User: The target is a prevent-host-death protein from an unclassified Aurantimicrobium: MSVTLERKVFQSSELSRQPLPVFEAATVEPVEITRRDDDTLVLMSKRENDARDRLLELAAQIIAITVEDDPRPLGERCADVFNWMWALDAVDREQCALDLIRASRASFATKKAYLAMTELASWQATAAALADDLSNEPIQWHDINEPVEKP

The starting design is a 64-residue minibinder: SLKEIKPITGKAPVFYKDKKTGEEKEKNVQYSHPVEVEKGGELTPKMIETLVRKIIEKIREQLQ

Co-folded model of the target and the binder:
Amino acid sequence: MSVTLERKVFQSSELSRQPLPVFEAATVEPVEITRRDDDTLVLMSKRENDARDRLLELAAQIIAITVEDDPRPLGERCADVFNWMWALDAVDREQCALDLIRASRASFATKKAYLAMTELASWQATAAALADDLSNEPIQWHDINEPVEKP
Amino acid sequence: SLKEIKPITGKAPVFYKDKKTGEEKEKNVQYSHPVEVEKGGELTPKMIETLVRKIIEKIREQLQ
């Protein structure tokens, strides 16, 4: 099965004459710049490029984890690579591992790296909150049936 | 890196066992807990669900 990317195409002369439409298009999604007698180039935002690089790194790590002959639960195997996952309990570690895999598959199927990157950031922030605030500080709460003390 | 604080607030019943009497009790609580997120980030439903569960567990521990 093949998926062909359909990208907007500009000639290098168009970029020279009217750069703003090309930059605007490239900010939304990658575009192609054709050149006479040279390879076509791709122009994209740094944000898009960085997200794609991070997705490739995540996917490579998931592949490495899944091909190992390791009988442990997937969440533990992932936590050995993504050490921040150890702040999660066992149920949450397993869910995190599954969510990252599923979001990565969705990112590749849709060509939208942000699906996986958003999921990763959300779980990292959850783990950080559990490690820092929730484990070390008493929670502020009050009984709904008791009057709140006046300041 | 840039961080910002977003609160997790809510109301919930908390079921706990009174250590002095052994009696099962219920307290309806309103809670608020600050959480750090990256600037421009958001509290996703999955993050909220997970953190709320832990907040309730800690409140129950404080009651016991």

Where do they meet?

Reply: The binder's second strand pairs with the target's strand from Gln140 to Asp143. The binder's helix covers target Trp123, Thr126, Leu130, Ile139 and Trp141, with acidic Asp89, Asp92, Asp99 and Glu119 nearby. All structures and binding effects here are computed, not measured. Each candidate is compared with the parent, the best design so far.

User: The first candidate has V29F, Y31L and I59F. Binder Val29 and Ile59 pack on target Trp141, Ile59 also meets Ile139, and Tyr31 grazes that stretch. What direction of change is predicted?

Reply: Sharply downward, with no reliable pose. Two added phenyl rings may crowd Trp141, though no swap is tested alone.

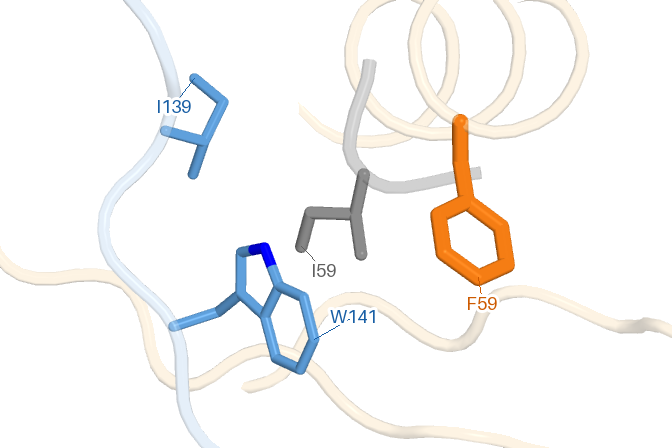
I59F beside target Ile139 and Trp141, with the old side chain gray, the new one orange and target residues blue. Dashes in these pictures mark polar contacts in a single prediction; the text counts only contacts that most of the models share.

User: Next are Q30S, V35L and L51Y. Binder Gln30 pairs with target His142, Val35 skims Ala129 and Asp133, and Leu51 rests on Thr126, Ala129, Leu130 and Leu134. Which way does predicted binding move?

Reply: Far downward, and the placement becomes uncertain. Tyrosine may bury a hydroxyl in a mostly nonpolar patch.

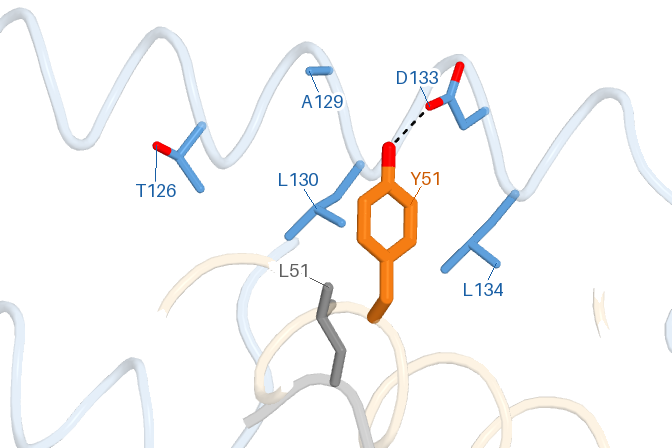
L51Y with target Thr126, Ala129, Leu130 and Leu134.

User: Binder Asn28 and Ser32 make backbone hydrogen bonds to target Ile144 and Gln140, while Gly41 has no steady partner. Do N28I, S32N and G41E hurt predicted binding?

Reply: Yes, badly, leaving no dependable complex. Asparagine tends to suit strands poorly, and the loop may need glycine's flexibility.

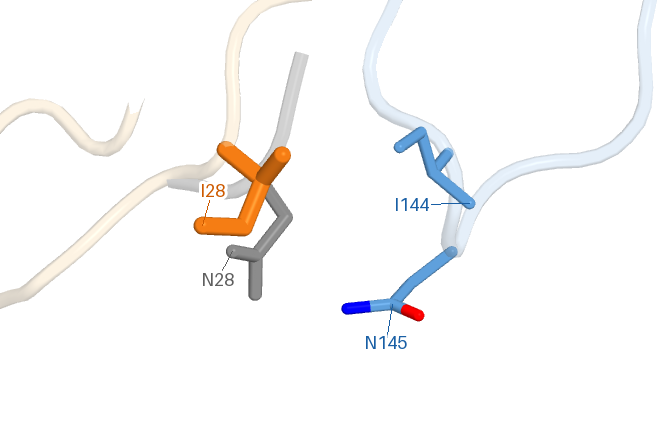
N28I near target Ile144 and Asn145.

User: Take V29Q, S32N and Q62I. Binder Val29 packs on target Trp141, Ser32 pairs with Gln140, and Gln62 hydrogen-bonds to Trp141. Is stronger binding predicted?

Reply: No, it appears much weaker, with no settled pose. Isoleucine cannot make Gln62's side-chain hydrogen bond, and glutamine may cover the ring less well than valine.

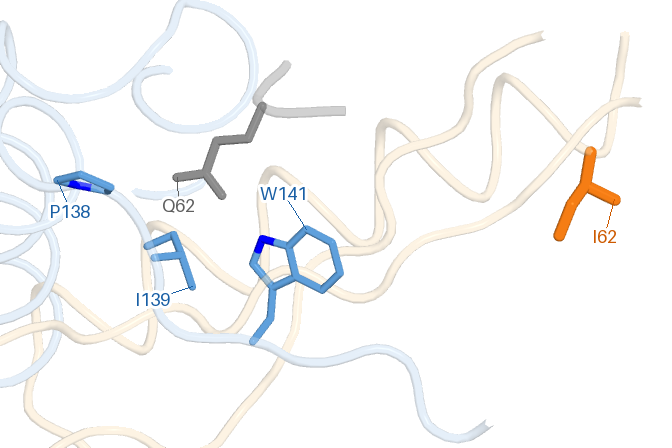
Q62I with target Pro138, Ile139 and Trp141.

User: Now E36A and L51F. Binder Glu36 brushes target Asp133, and Leu51 sits on the Leu130 patch. What direction is expected?

Reply: Upward: predicted binding improves, making this the parent. Phe51 packs on target Ala129, Leu130 and Asp133, Ala36 grazes Ala129 and Asp132, and binder Lys3 gains a salt bridge to Asp132. The ring may fill the patch better, while alanine removes a negative charge near target aspartates.

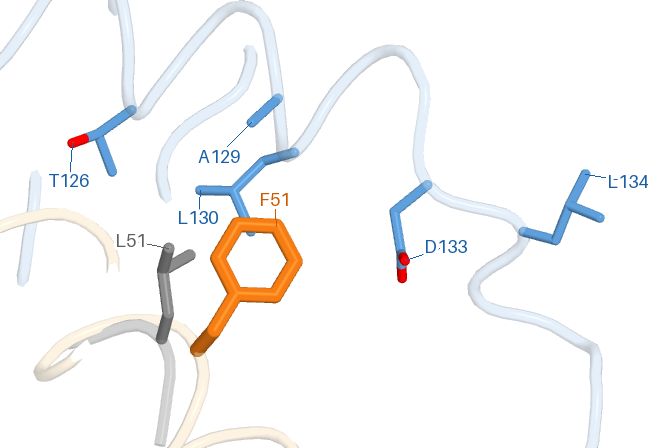
L51F with target Ala129, Leu130, Asp133 and Leu134.

User: Binder Lys46 bridges to target Asp99 and Glu119 and packs on Trp123. Lys58 meets Ile139 and the Ser135 backbone. Where do K46S and K58P take predicted binding?

Reply: Steeply downward, without a credible pose. Serine gives up the salt bridges, and proline probably disrupts the helix.

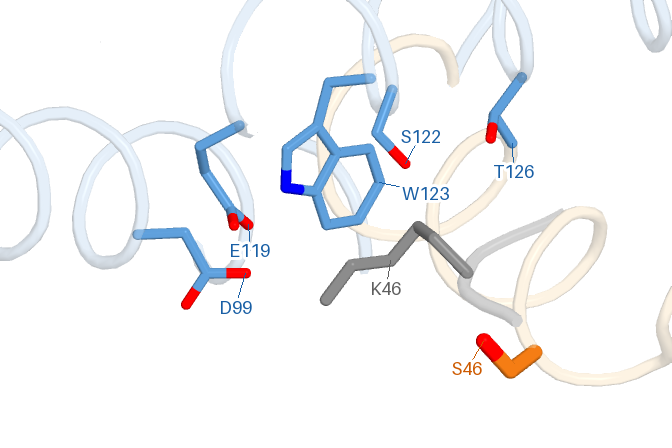
K46S with target Asp99, Glu119 and Trp123.

User: Are V29I, V35L and R53Y expected to hurt? Binder Val29 touches target Trp141, Val35 skims Ala129, and Arg53 forms salt bridges with Asp89 and Asp92.

Reply: Yes, severely, and no clear arrangement emerges. Losing the positive charge facing those aspartates is a plausible cause.

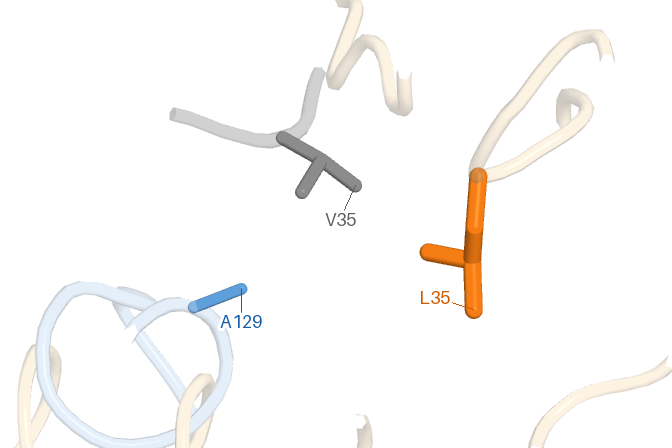
V35L beside target Ala129.

User: Consider Q30I, T50R and F51L. Binder Gln30 pairs with target His142, Thr50 touches Thr126, and Phe51 covers Ala129, Leu130 and Asp133. Is binding predicted to strengthen?

Reply: No, it appears weaker. Ile30 keeps the backbone pairing, and Leu51 touches target Leu134 instead of Asp133. Arg50 bridges to target Asp99 and Glu119, but binder Lys46 loses Asp99 and Trp123. The two positive residues may compete, and giving up the phenyl ring may also cost.

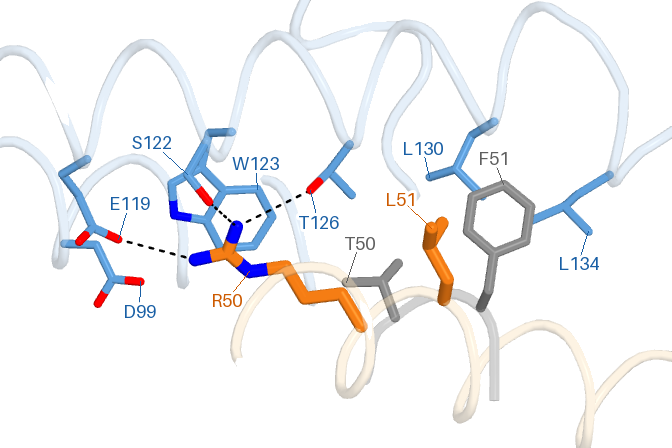
T50R and F51L with target Asp99, Glu119, Trp123 and Leu130.

User: Binder Lys11 packs on target Ile144, His33 meets Asp133 and Ile139, and Phe51 lies against Leu130. What change is predicted for K11L, H33N and F51I?

Reply: A large deterioration, with the docking unresolved. Removing both rings may leave gaps against the target.

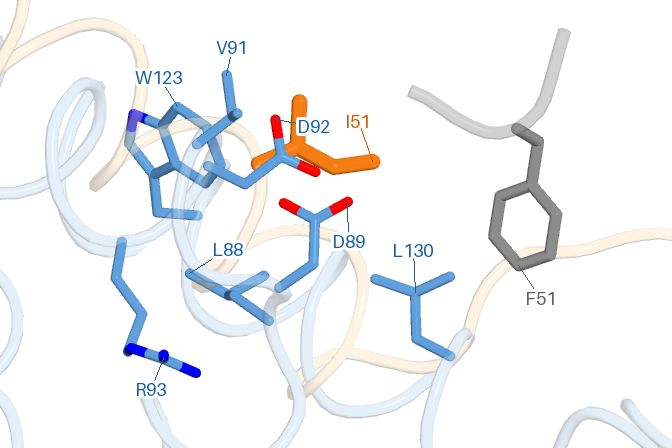
F51I with target Asp92, Trp123 and Leu130.

User: Next come E38P, T50I and Q62E. Binder Glu38 has no steady contact, Thr50 touches target Thr126, and Gln62 now rests on Pro138. Which way does modelled binding go?

Reply: Upward, and this becomes the parent. Ile50 packs on target Asp92, Trp123, Thr126 and Leu130, while Glu62 hydrogen-bonds to Trp141 and the Ile139 backbone. Pro38 stays clear of the target. Broader nonpolar packing and the hydrogen bonds could each contribute.

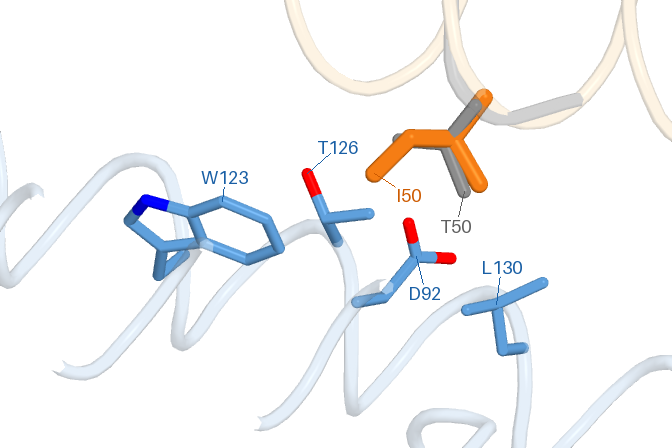
T50I with target Asp92, Trp123, Thr126 and Leu130.

User: Do I50Y, R53Q and I59Y hurt predicted binding? Binder Ile50 fills that spot by target Trp123, Arg53 bridges to Asp89 and Asp92, and Ile59 touches Ile139 and Trp141.

Reply: Yes, heavily, and no pose is trustworthy. The tyrosines may be too bulky, and glutamine lacks arginine's charge.

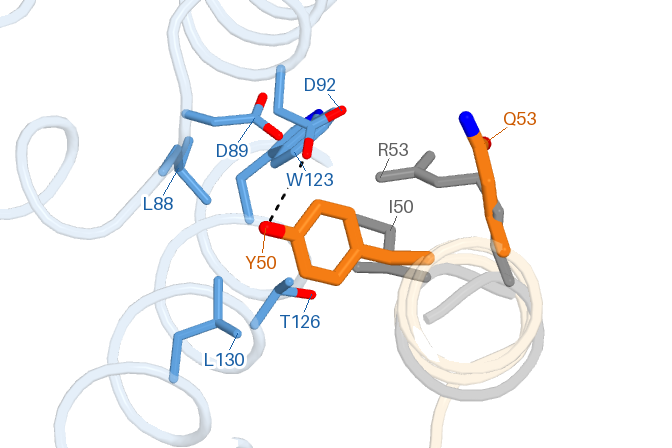
I50Y and R53Q with target Asp89, Asp92, Trp123 and Leu130.

User: Try Y31Q, R53K and K58W. Binder Tyr31 grazes target Ile139 through Trp141, Arg53 holds the aspartates, and Lys58 lies on Ile139. Is tighter binding expected?

Reply: No, it is predicted to be far weaker, with no definite placement. Lysine keeps the charge at 53, so arginine's shape may matter, or the other swaps may be responsible.

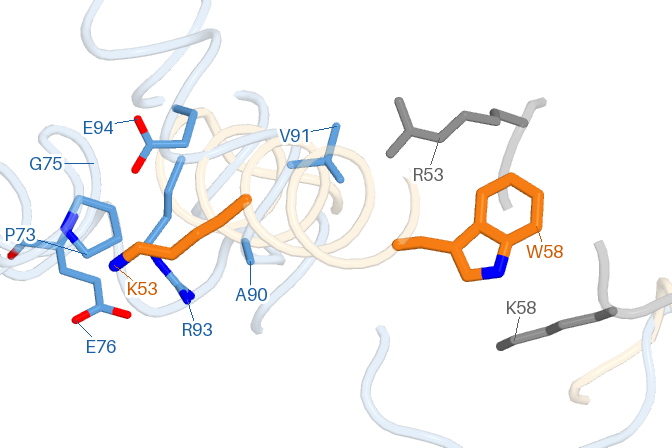
K58W and R53K with target Glu76, Arg93 and Glu94.

User: Binder Lys27 bridges to target Asp143 and packs on Trp141, Tyr31 lightly touches the target strand, and Ser32 pairs with Gln140. What direction is predicted for K27E, Y31L and S32A?

Reply: Downward: modelled binding deteriorates. Glu27 puts a negative charge beside target Asp143, probably repelling it. Leu31 and Ala32 only brush Gln140, and the backbone hydrogen bond at 32 is gone.

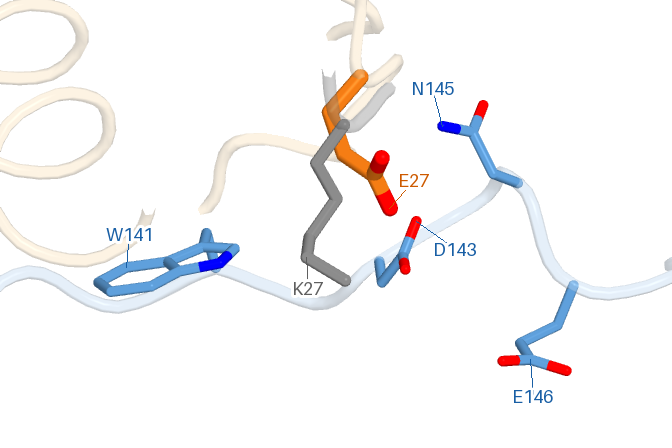
K27E with target Trp141 and Asp143.

User: Binder Lys3 bridges to target Asp132, and Ile55 packs on Ile139. Which way do K3R and I55A move predicted binding?

Reply: It stays about flat, so the parent is unchanged. Arg3 keeps the salt bridge, Ala55 only grazes Ile139, and binder Lys58 gains a hydrogen bond to the target's Glu137 backbone. Either Ile55 contributes little or the changes offset each other.

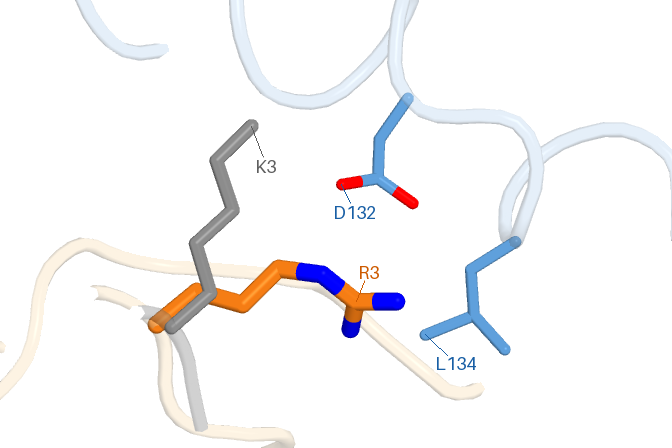
K3R with target Asp132 and Leu134.

User: Binder Met47 packs on target Ala125 and Thr126, and Lys58 on Ile139. Do M47N and K58R hurt in the prediction?

Reply: Yes, greatly, leaving the pose in doubt. Short, polar asparagine probably cannot replace methionine's packing, though the arginine may share the blame.

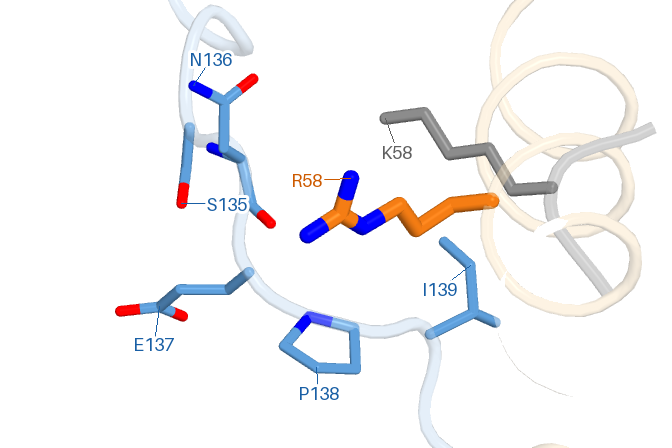
K58R with target Ser135, Glu137 and Ile139.

User: Take P13A, I50V and V52T. Binder Pro13 and Val52 lack steady target contacts, and Ile50 touches Asp92, Trp123, Thr126 and Leu130. Is stronger binding predicted?

Reply: Yes, it appears stronger, and this becomes the parent. Val50 keeps the same partners, Thr52 has no steady one, and Ala13 grazes target Val148. Binder Lys11 gains a salt bridge to target Glu146, while Asn28 reaches Val148 and the Glu146 backbone. Removing proline may let the strands settle against the target's tail, but no swap is isolated.

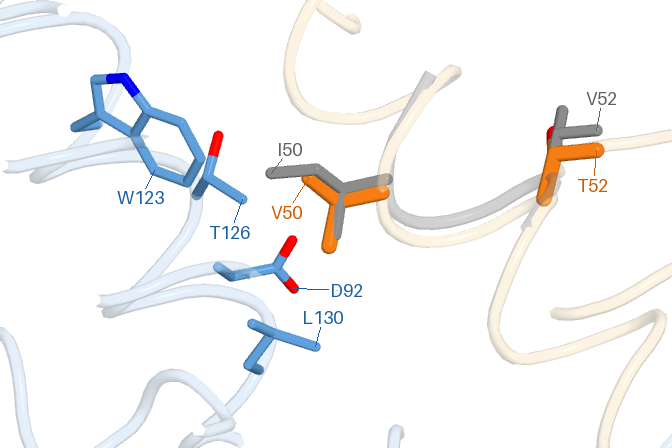
I50V and V52T with target Asp92, Trp123, Thr126 and Leu130.

User: Which design comes out best?

Reply: That last candidate, with a confidently modelled interface and much better predicted binding than the start. It carries P13A, E36A, E38P, T50V, L51F, V52T and Q62E: SLKEIKPITGKAAVFYKDKKTGEEKEKNVQYSHPVAVPKGGELTPKMIEVFTRKIIEKIREELQ

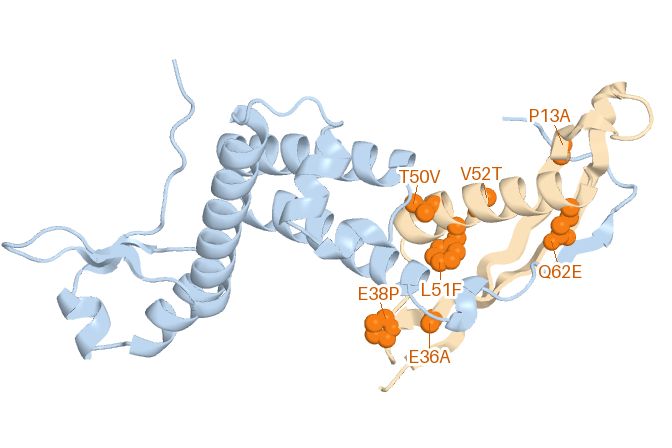
The final complex, with the target pale blue, the binder pale orange and side chains that differ from the start as orange spheres.

User: What does this target want from a binder?

Reply: The predictions favor a strand that pairs through binder Asn28, Gln30 and Ser32 with target Ile144, His142 and Gln140. Around target Ile139 and Trp141, they favor modest nonpolar side chains such as binder Val29 and Ile59, with a hydrogen-bonding partner at 62. Against the target helix, they favor Met47, compact valine or isoleucine at 50, and phenylalanine at 51. Positive binder residues at 3, 11, 27, 46 and 53 complement the target's acidic groups.

They disfavor aromatic bulk at binder positions 29, 50 and 59, arginine at 50, a negative charge facing target Asp143, and replacing binder Ser32, Arg53 or Lys58. Since swaps always come in groups, each preference remains an inference.